The difficulty with this site is that it asks for two kinds of chemistry side by side. Part of the surface is greasy, with methionine and alanine side chains that favor nonpolar partners. Around it lie arginines and a lysine, which favor negative charge, and loops whose exposed backbone can take hydrogen bonds. A binder has to serve all three without putting the wrong group in the wrong place.

The target is the SUF system NifU family Fe-S cluster assembly protein from Rhodospirillales, and the sequence used may be one domain of it. Proteins of this family are best known as scaffolds on which iron-sulfur clusters are assembled. Both the structures and the binding outcomes on this page are computed from models of the two proteins together, not measured, so whether any of these designs really binds is unknown.

Target sequence: MSETADLYQAIIMDRTKNPRHAGKPPHFNREGHGDNPMCGDRIHVYVADDGTQVHHESRGCAIMIASAELMADAVAGLTADAIAERRKAFEAMVTTGTTNPTLGDLNALSGVSEYRSRIRCATLPWSALTAALEGAK

Starting design, a minibinder of 69 residues: RSVRERFRRMLERYYREVERDPRLYGEKLDLLYRFVHDYRKRVSFSDYYWLQLEVDRFIEDFMRKYLGQ

Folding the sequences together gives this model.
């Protein structure tokens, strides 16, 4: 097992065990949700528009929770258009397994590409965030 | 009783229940996640990792047996 794969796995486990963005925040402007019954994943996303601060309440697999955690870091301070571009890059990375230097710690999820059923676990938080940003009810 | 022993007993029961009635899969998976969530701050990193691997295995076994994956 490569040292890079070990580092990626450690990042995933740390974020799921010690989340930094979990919980309903006291102030938020937008919210969205998603679920994936196949992996048993459920997520609710909260967005405070000032600085694009994201929180989540999630229950499910480590991949989904780590994705939500890393997403919250990755979108902080970005405009909706920049978030959409980052989502596209992220989805390409988890689908192909090809890392992208612009994604930073999100690349820890590149191994997901080897498990087609798990790609939805990785992308679900981004779908919930997009729903929140578009004002979907 | 250790967290791994508690979880293993629960897993063994849920494996059998899902084998007898695969419609229970979603319910039992939710119960496994609830356990892991409730205990995440109360267990070592090593035990937490083990719990997550066992849930992953439960999912993979179900998909392989019932969904052809």
């Amino acid at each position: 097992m490569s040292e890079t794969a070990d580092l990626y796995q450690a990042i995933i486990m740390d974020r799921t065990k010690n989340p930094r963005h979990a919980g309903k925040p006291p102030h938020f402007n937008r919210e969205g949700h998603g679920d994936n019954p196949m992996c048993g994943d459920r997520i609710h996303v909260y967005v405070a528009d000032d600085g694009t601060q994201v929180h989540h309440e999630s229950r499910g697999c480590a991949i989904m929770i780590a994705s939500a955690e890393l997403m919250a870091d990755a979108v902080a301070g970005l405009t909706a258009d920049a978030i959409a571009e980052r989502r596209k890059a992220f989805e390409a990375m988890v689908t192909t397994g090809t890392t992208n230097p612009t994604l930073g710690d999100l690349n820890a999820l590149s191994g997901v590409s080897e498990y087609r059923s798990r790609i939805r676990c990785a992308t679900l938080p981004w779908s919930a965030l997009t729903a929140a940003l578009e004002g979907a009810k | 009783r250790s967290v791994r022993e508690r979880f293993r007993r629960m897993l063994e029961r849920y494996y059998r229940e899902v084998e007898r009635d695969p419609r229970l899969y979603g319910e039992k998976l939710d119960l496994l996640y609830r356990f892991v969530h409730d205990y995440r701050k109360r267990v070592s990193f090593s035990d937490y990792y083990w719990l997550q691997l066992e849930v992953d295995r439960f999912i993979e076994d179900f998909m392989r047996k019932y969904l052809g994956q």

The starting design meets the target mainly through its second and third helices. On helix 2, the binder's Tyr25 and Tyr33 hydrogen-bond to target backbone, and Asp30 forms salt bridges with the target's Arg42 and Arg59. On helix 3, Phe45, Tyr48, Tyr49 and Gln52 lie along the target helix that carries Met13, while Asp56 pairs with the target's Arg118. Farther along, Ile59, Met63 and Leu67 add nonpolar contacts. Each variant below changes the best design so far, which at first is this one.

## Variant 1: Tyr49Glu

Binder residue Tyr49, on helix 3, packs against the target's Gln9 and Met13. The mutation swaps a large aromatic side chain for a shorter, negatively charged one.

The variant is predicted to bind far worse, and the starting design stays the best so far. The model finds no reliable placement for the changed binder, so there are no new contacts to read. A likely reason is that a charged group is a poor partner for nonpolar Met13.

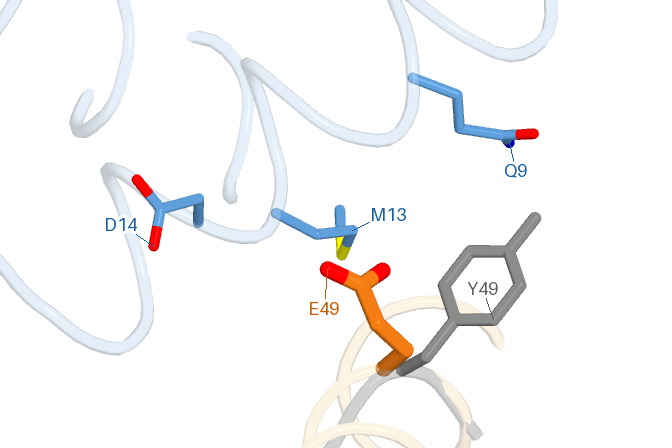
Tyr49Glu laid onto the earlier design's pose, with the old side chain in gray, the new one in orange and the target's Gln9, Met13 and Asp14 in blue. In every panel, a dashed line is a polar contact in that particular model; some don't hold up in repeat predictions, and the text doesn't count them.

## Variant 2: Tyr33Gly

Tyr33 sits on binder helix 2. Its side chain hydrogen-bonds to the backbone of the target's Cys39 and Cys61, and it packs on Gly40, Gly60 and Cys61. Glycine takes the whole side chain away.

This mutation is predicted to diminish binding severely, so it is not kept. The modeled complex is no longer dependable. Glycine can offer neither the ring nor the side-chain hydrogen bonds, which probably accounts for much of the loss.

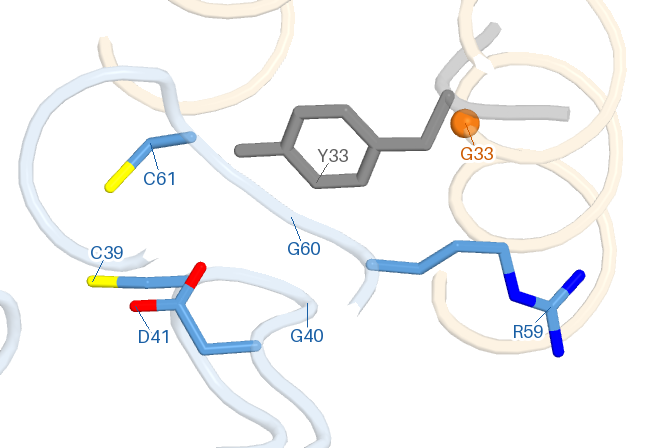
Tyr33Gly beside the target's Cys39, Gly40, Asp41, Arg59, Gly60 and Cys61.

## Variant 3: Gln52Glu

Gln52, on helix 3, packs against the target's Met13 and Ala62. Glutamate is almost the same size, so the mutation mostly adds a negative charge.

The variant is predicted to bind worse, though the drop is smaller than in the two before it. The best design so far is unchanged. Again the model gives no trustworthy pose. Since size barely changes, the likely culprit is the charge, placed against two nonpolar side chains.

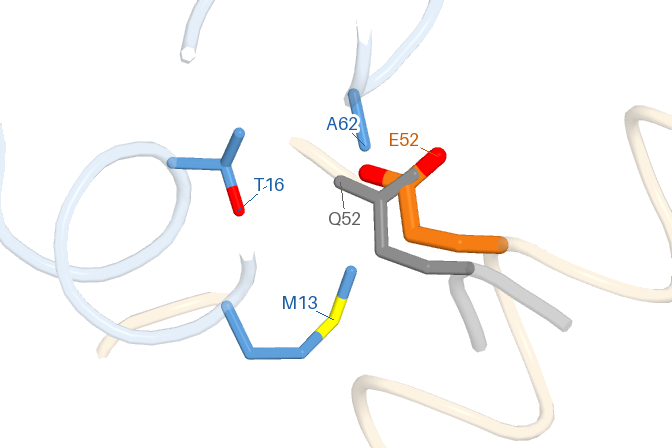
Gln52Glu near the target's Met13, Thr16 and Ala62.

## Variant 4: Leu67Arg

Leu67 lies near the end of helix 3, where it packs on the target's Met38. Arginine is longer and positively charged.

Predicted binding is essentially unchanged, and the mutation is not carried forward. Arg67 still packs on Met38. The carbon chain of arginine may stand in for leucine here, which would explain why the charge costs so little.

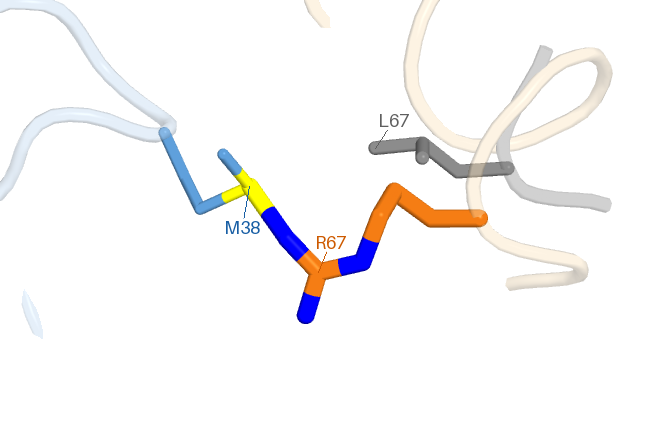
Leu67Arg and the target's Met38.

## Variant 5: Ile59Tyr

Ile59, on helix 3, packs against the target's Arg118. Tyrosine is much bulkier and brings an aromatic ring and a hydroxyl group.

The variant is predicted to bind far worse, and the starting design remains the reference. No confident arrangement of the complex emerges, so the contacts cannot show what goes wrong. The extra bulk is one plausible cause.

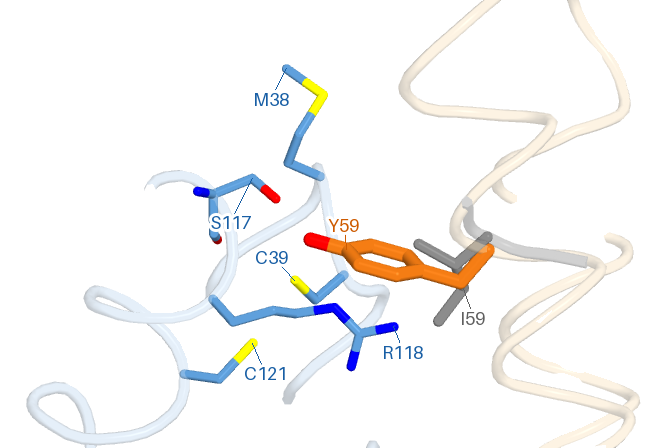
Ile59Tyr laid onto the earlier design's pose, near the target's Met38, Cys39, Ser117, Arg118 and Cys121.

## Variant 6: Phe45Met

Phe45 is at the start of helix 3 and packs on the target's Met13. Methionine keeps the side chain nonpolar but replaces the rigid ring with a flexible chain.

The mutation is predicted to boost binding, and it is carried forward as part of the best design so far. Met45 still packs on Met13 and now also reaches Lys17. Elsewhere, Asp30 loses its salt bridge with Arg59 but keeps the one with Arg42. The flexible chain may simply suit both target side chains better than the ring does.

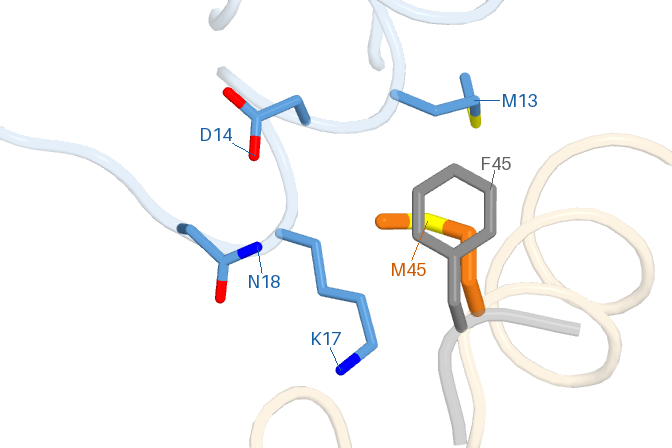
Phe45Met against the target's Met13, Asp14, Lys17 and Asn18.

## Variant 7: Tyr49Lys

Position 49 comes up again, now with Met45 in place. Tyr49 packs on the target's Gln9 and Met13 and also hydrogen-bonds to Gln9. Lysine is long and flexible, and carries a positive charge.

This variant is predicted to bind far worse, and Tyr49 stays. As with glutamate at this position, the model reaches no confident pose. With both signs of charge now tried, the problem looks like charge itself next to Met13, not one particular sign.

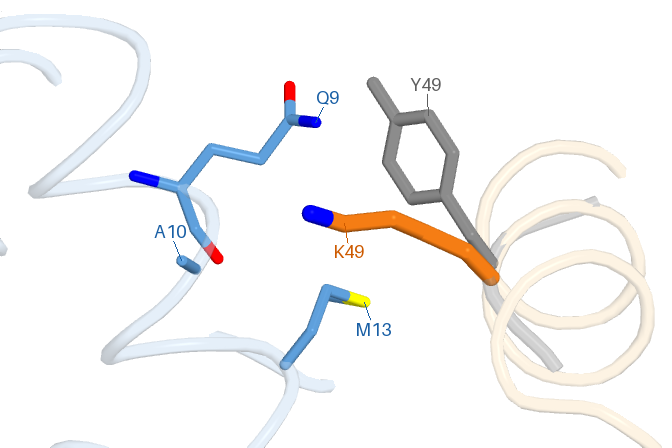
Tyr49Lys laid onto the earlier design's pose, with the target's Gln9, Ala10 and Met13.

## Variant 8: Asp30Ser

Asp30, on helix 2, forms a salt bridge with the target's Arg42. Serine is small and polar but has no charge.

Predicted binding falls sharply, and the best design so far keeps Asp30. Ser30 makes no steady contact with the target. The effects also spread: Arg40 no longer packs on Lys17, and Tyr48 loses its hydrogen bond to Thr16. Losing the negative charge that faces Arg42 is the most likely starting point.

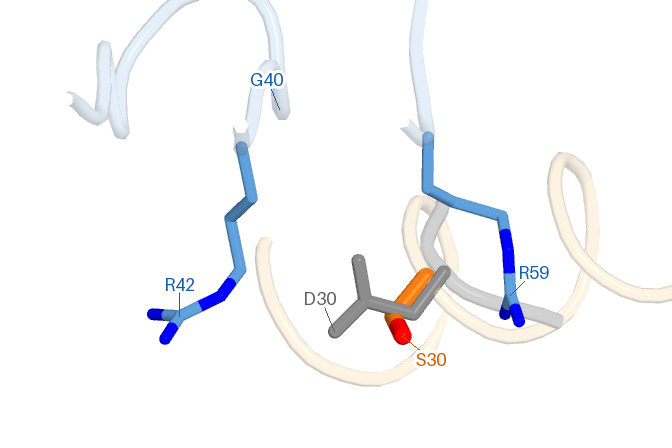
Asp30Ser facing the target's Gly40, Arg42 and Arg59.

## Variant 9: Tyr25Phe

Tyr25, on helix 2, uses its side chain to hydrogen-bond to the backbone of the target's Met38. Phenylalanine keeps the ring and removes only the hydroxyl group.

For so small an edit the effect is large: the variant is predicted to bind far worse, and it is dropped. The model no longer settles on a dependable pose. Because the hydroxyl is all that is removed, the lost hydrogen bond is the natural suspect.

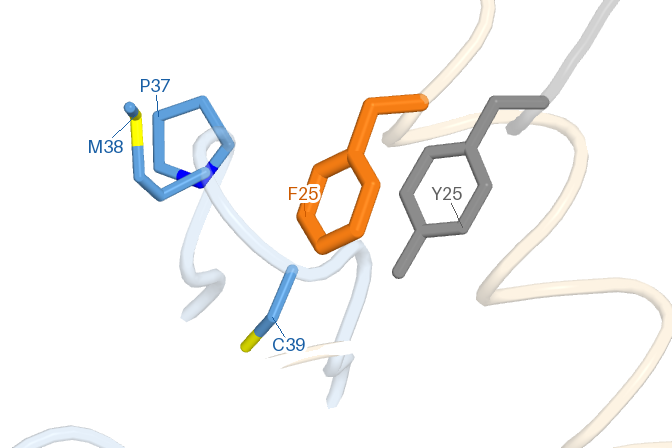
Tyr25Phe next to the target's Pro37, Met38 and Cys39.

## Variant 10: Tyr49Val

The starting point at position 49 is still Tyr49, with its hydrogen bond to the target's Gln9 and its packing on Gln9 and Met13. Valine is much smaller, nonpolar and uncharged.

The variant is predicted to bind better, and Val49 joins Met45 in the best design so far. Val49 gives up Gln9 altogether and keeps its packing on Met13. Nearby, Leu53 now packs on Ser2 and Ala5, and Asp30 regains its salt bridge with Arg59, although Tyr48 loses its hydrogen bond to Thr16. A compact nonpolar side chain seems to suit Met13, and the smaller size may let the helix settle closer.

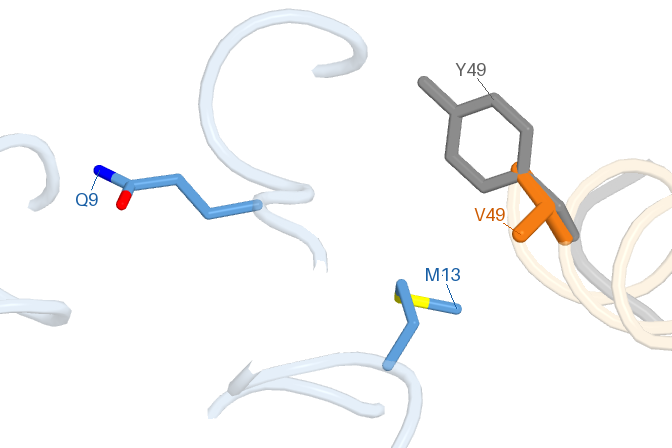
Tyr49Val with the target's Gln9 and Met13.

## Variant 11: Leu53Met

Leu53, one turn along helix 3 from Val49, packs on the target's Ser2, Ala5 and Tyr8. Methionine is also nonpolar, but longer and unbranched.

This mutation is predicted to diminish binding, so Leu53 is retained. Met53 holds no steady contact with the target. Asp56 loses its hydrogen bonds to Thr4 and Tyr8, and Arg57 loses one to the backbone of Met1, while Ile59 gains packing on Arg118. Both residues are nonpolar, so the difference probably comes from shape.

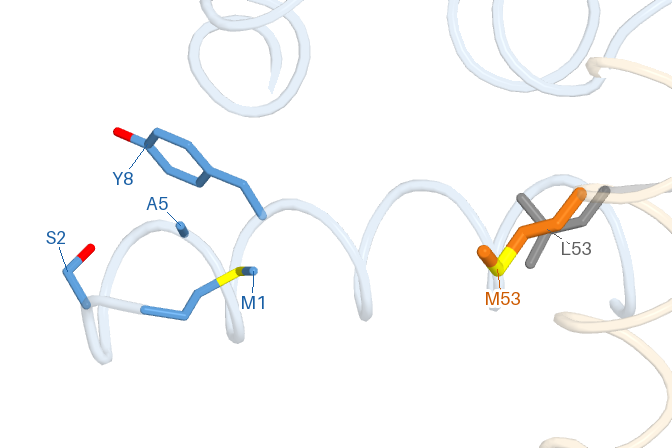
Leu53Met near the target's Met1, Ser2, Ala5 and Tyr8.

## Variant 12: Asp56Thr

Asp56, on helix 3, forms a salt bridge with the target's Arg118, hydrogen-bonds to Thr4 and Tyr8, and packs on Tyr8. Threonine can still hydrogen-bond but carries no charge.

The variant is predicted to bind far worse, and Asp56 stays in the best design so far. Thr56 makes only marginal contact with Arg118, and Leu53 loses its packing on Ser2, Ala5 and Tyr8. An uncharged side chain cannot replace the salt bridge to Arg118, which likely weighs heavily here.

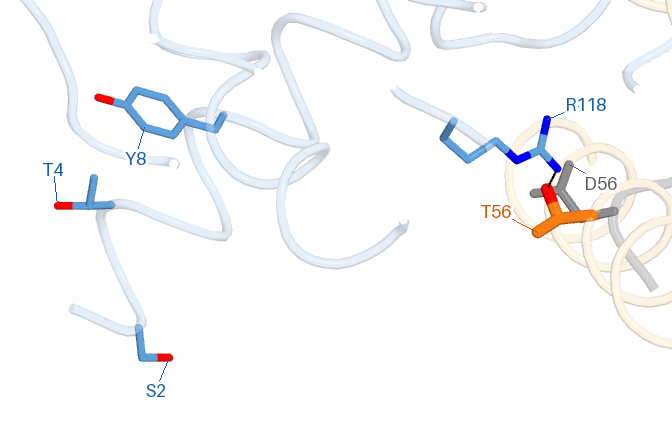
Asp56Thr and the target's Ser2, Thr4, Tyr8 and Arg118.

## Variant 13: Tyr33His

Tyr33 hydrogen-bonds to the backbone of the target's Cys39 and Cys61 and packs on Gly40, Arg59, Gly60 and Cys61. Histidine is a smaller aromatic ring that can also hydrogen-bond.

The variant is predicted to bind far better, and His33 is carried forward with Met45 and Val49. His33 keeps the same packing and the hydrogen bond to the backbone of Cys39, and trades the one at Cys61 for one at Gly60. Leu29 now packs on Cys39 and His37 on Arg59, while Arg57 loses its hydrogen bond to the backbone of Met1. A smaller polar ring may fit this glycine-rich surface more easily, though the contacts alone do not explain so large a gain.

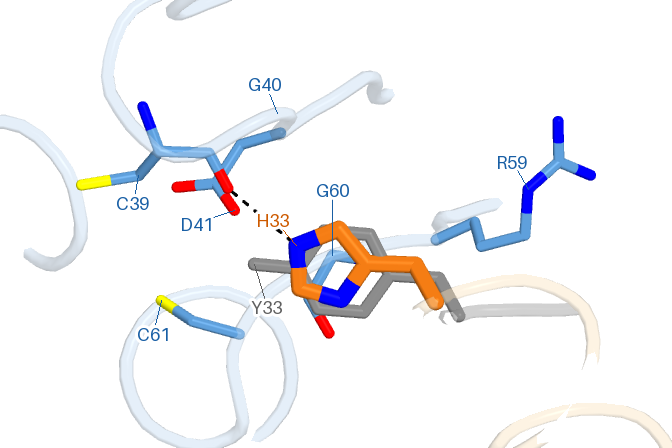
Tyr33His over the target's Cys39, Gly40, Asp41, Arg59, Gly60 and Cys61.

## Variant 14: Gln52Ala

Gln52 now packs on the target's Tyr8, Met13 and Ala62. Alanine trims it to a small nonpolar stub.

Predicted binding stays about level, and Gln52 is kept. Ala52 only grazes Met13 and Ala62 and no longer reaches Tyr8, while Arg40 gains packing on Pro19. The amide group of Gln52 therefore seems to matter little, which fits the view that the earlier glutamate suffers from its charge.

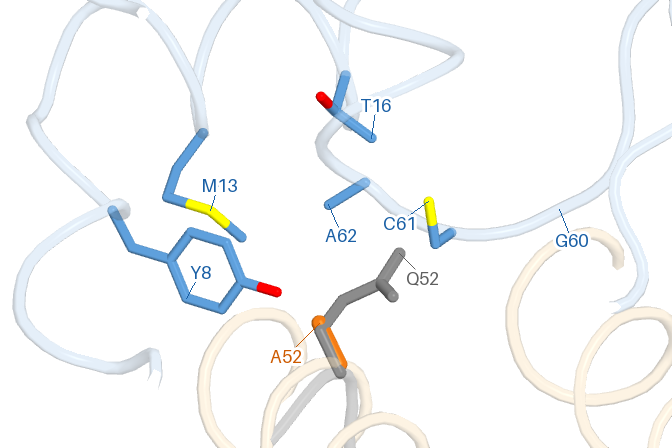
Gln52Ala near the target's Tyr8, Met13, Thr16, Gly60, Cys61 and Ala62.

## Variant 15: Tyr25Phe

This mutation returns on a changed background, with His33, Met45 and Val49 present. Tyr25 still hydrogen-bonds through its side chain to the backbone of the target's Met38.

The variant is again predicted to bind far worse, and Tyr25 stays. Once more there is no confident pose. The improvements made elsewhere do not compensate, which strengthens the inference that the hydroxyl group is needed.

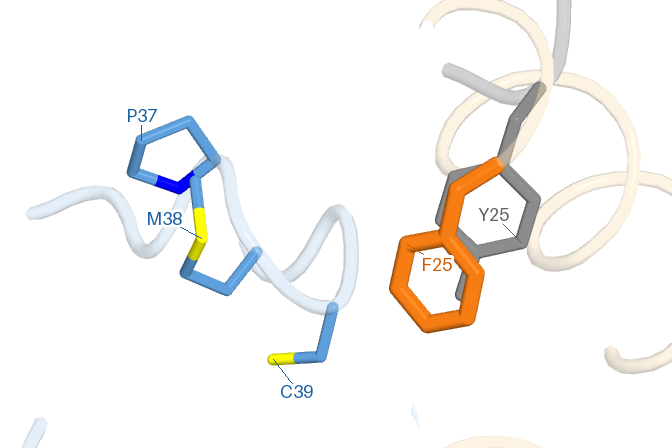
Tyr25Phe in the later background, with the target's Pro37, Met38 and Cys39.

## Variant 16: Tyr48Lys

Tyr48, on helix 3, packs on the target's Met13, Thr16 and Lys17, and its side chain hydrogen-bonds to the backbone of Thr16. Lysine replaces the ring with a flexible, positively charged chain.

The variant is predicted to bind far worse and is not kept. The model offers no reliable pose. Lysine loses the aromatic surface and brings a positive charge toward the target's own Lys17, and either change could contribute.

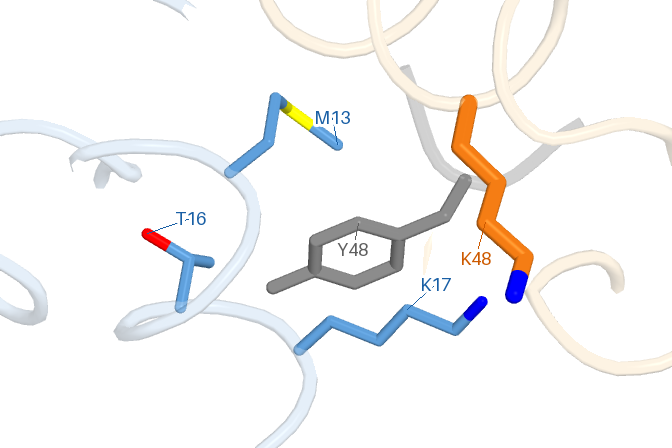
Tyr48Lys beside the target's Met13, Thr16 and Lys17.

## The best design

The overall best is the design reached with Tyr33His. It differs from the starting design by Tyr33His + Phe45Met + Tyr49Val and is predicted to bind far better.

Best design: RSVRERFRRMLERYYREVERDPRLYGEKLDLLHRFVHDYRKRVSMSDYVWLQLEVDRFIEDFMRKYLGQ

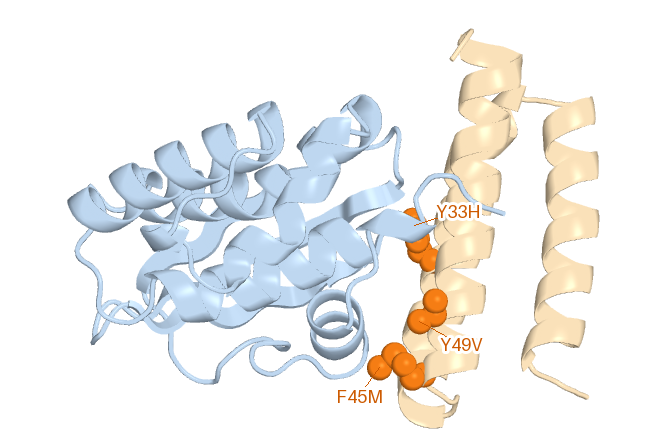
The whole complex, with the target in pale blue, the binder in pale orange and the side chains that differ from the starting design as orange spheres.

## What this target wants from a binder

On helix 2, the predictions favor side chains that hydrogen-bond to the target's backbone. Position 25 needs tyrosine's hydroxyl group, since phenylalanine fails in both backgrounds tried. Position 33 wants a ring that can hydrogen-bond near Cys39 and Gly60: histidine does better than tyrosine, and glycine fails. Between them, position 30 needs a negative charge for Arg42 and Arg59, and serine is no substitute.

On helix 3, the surface around Met13 favors nonpolar side chains. Methionine does better than phenylalanine at position 45, and valine better than tyrosine at position 49, where either sign of charge is predicted to be very costly. Position 48 favors tyrosine over lysine. Position 52 tolerates glutamine or alanine but not glutamate. Position 53 prefers leucine to methionine, so being nonpolar is not enough there; shape seems to count too.

Farther along, position 56 favors aspartate, which pairs with Arg118. Position 59 accepts isoleucine but not tyrosine, and position 67 is forgiving, with leucine and arginine about equal.

The things to avoid are charge against Met13, loss of the acids that face the target's arginines, and loss of side chains that hydrogen-bond to its backbone. Each of these lessons rests on only a few substitutions, all of them predictions, so they are best used as starting points for new designs.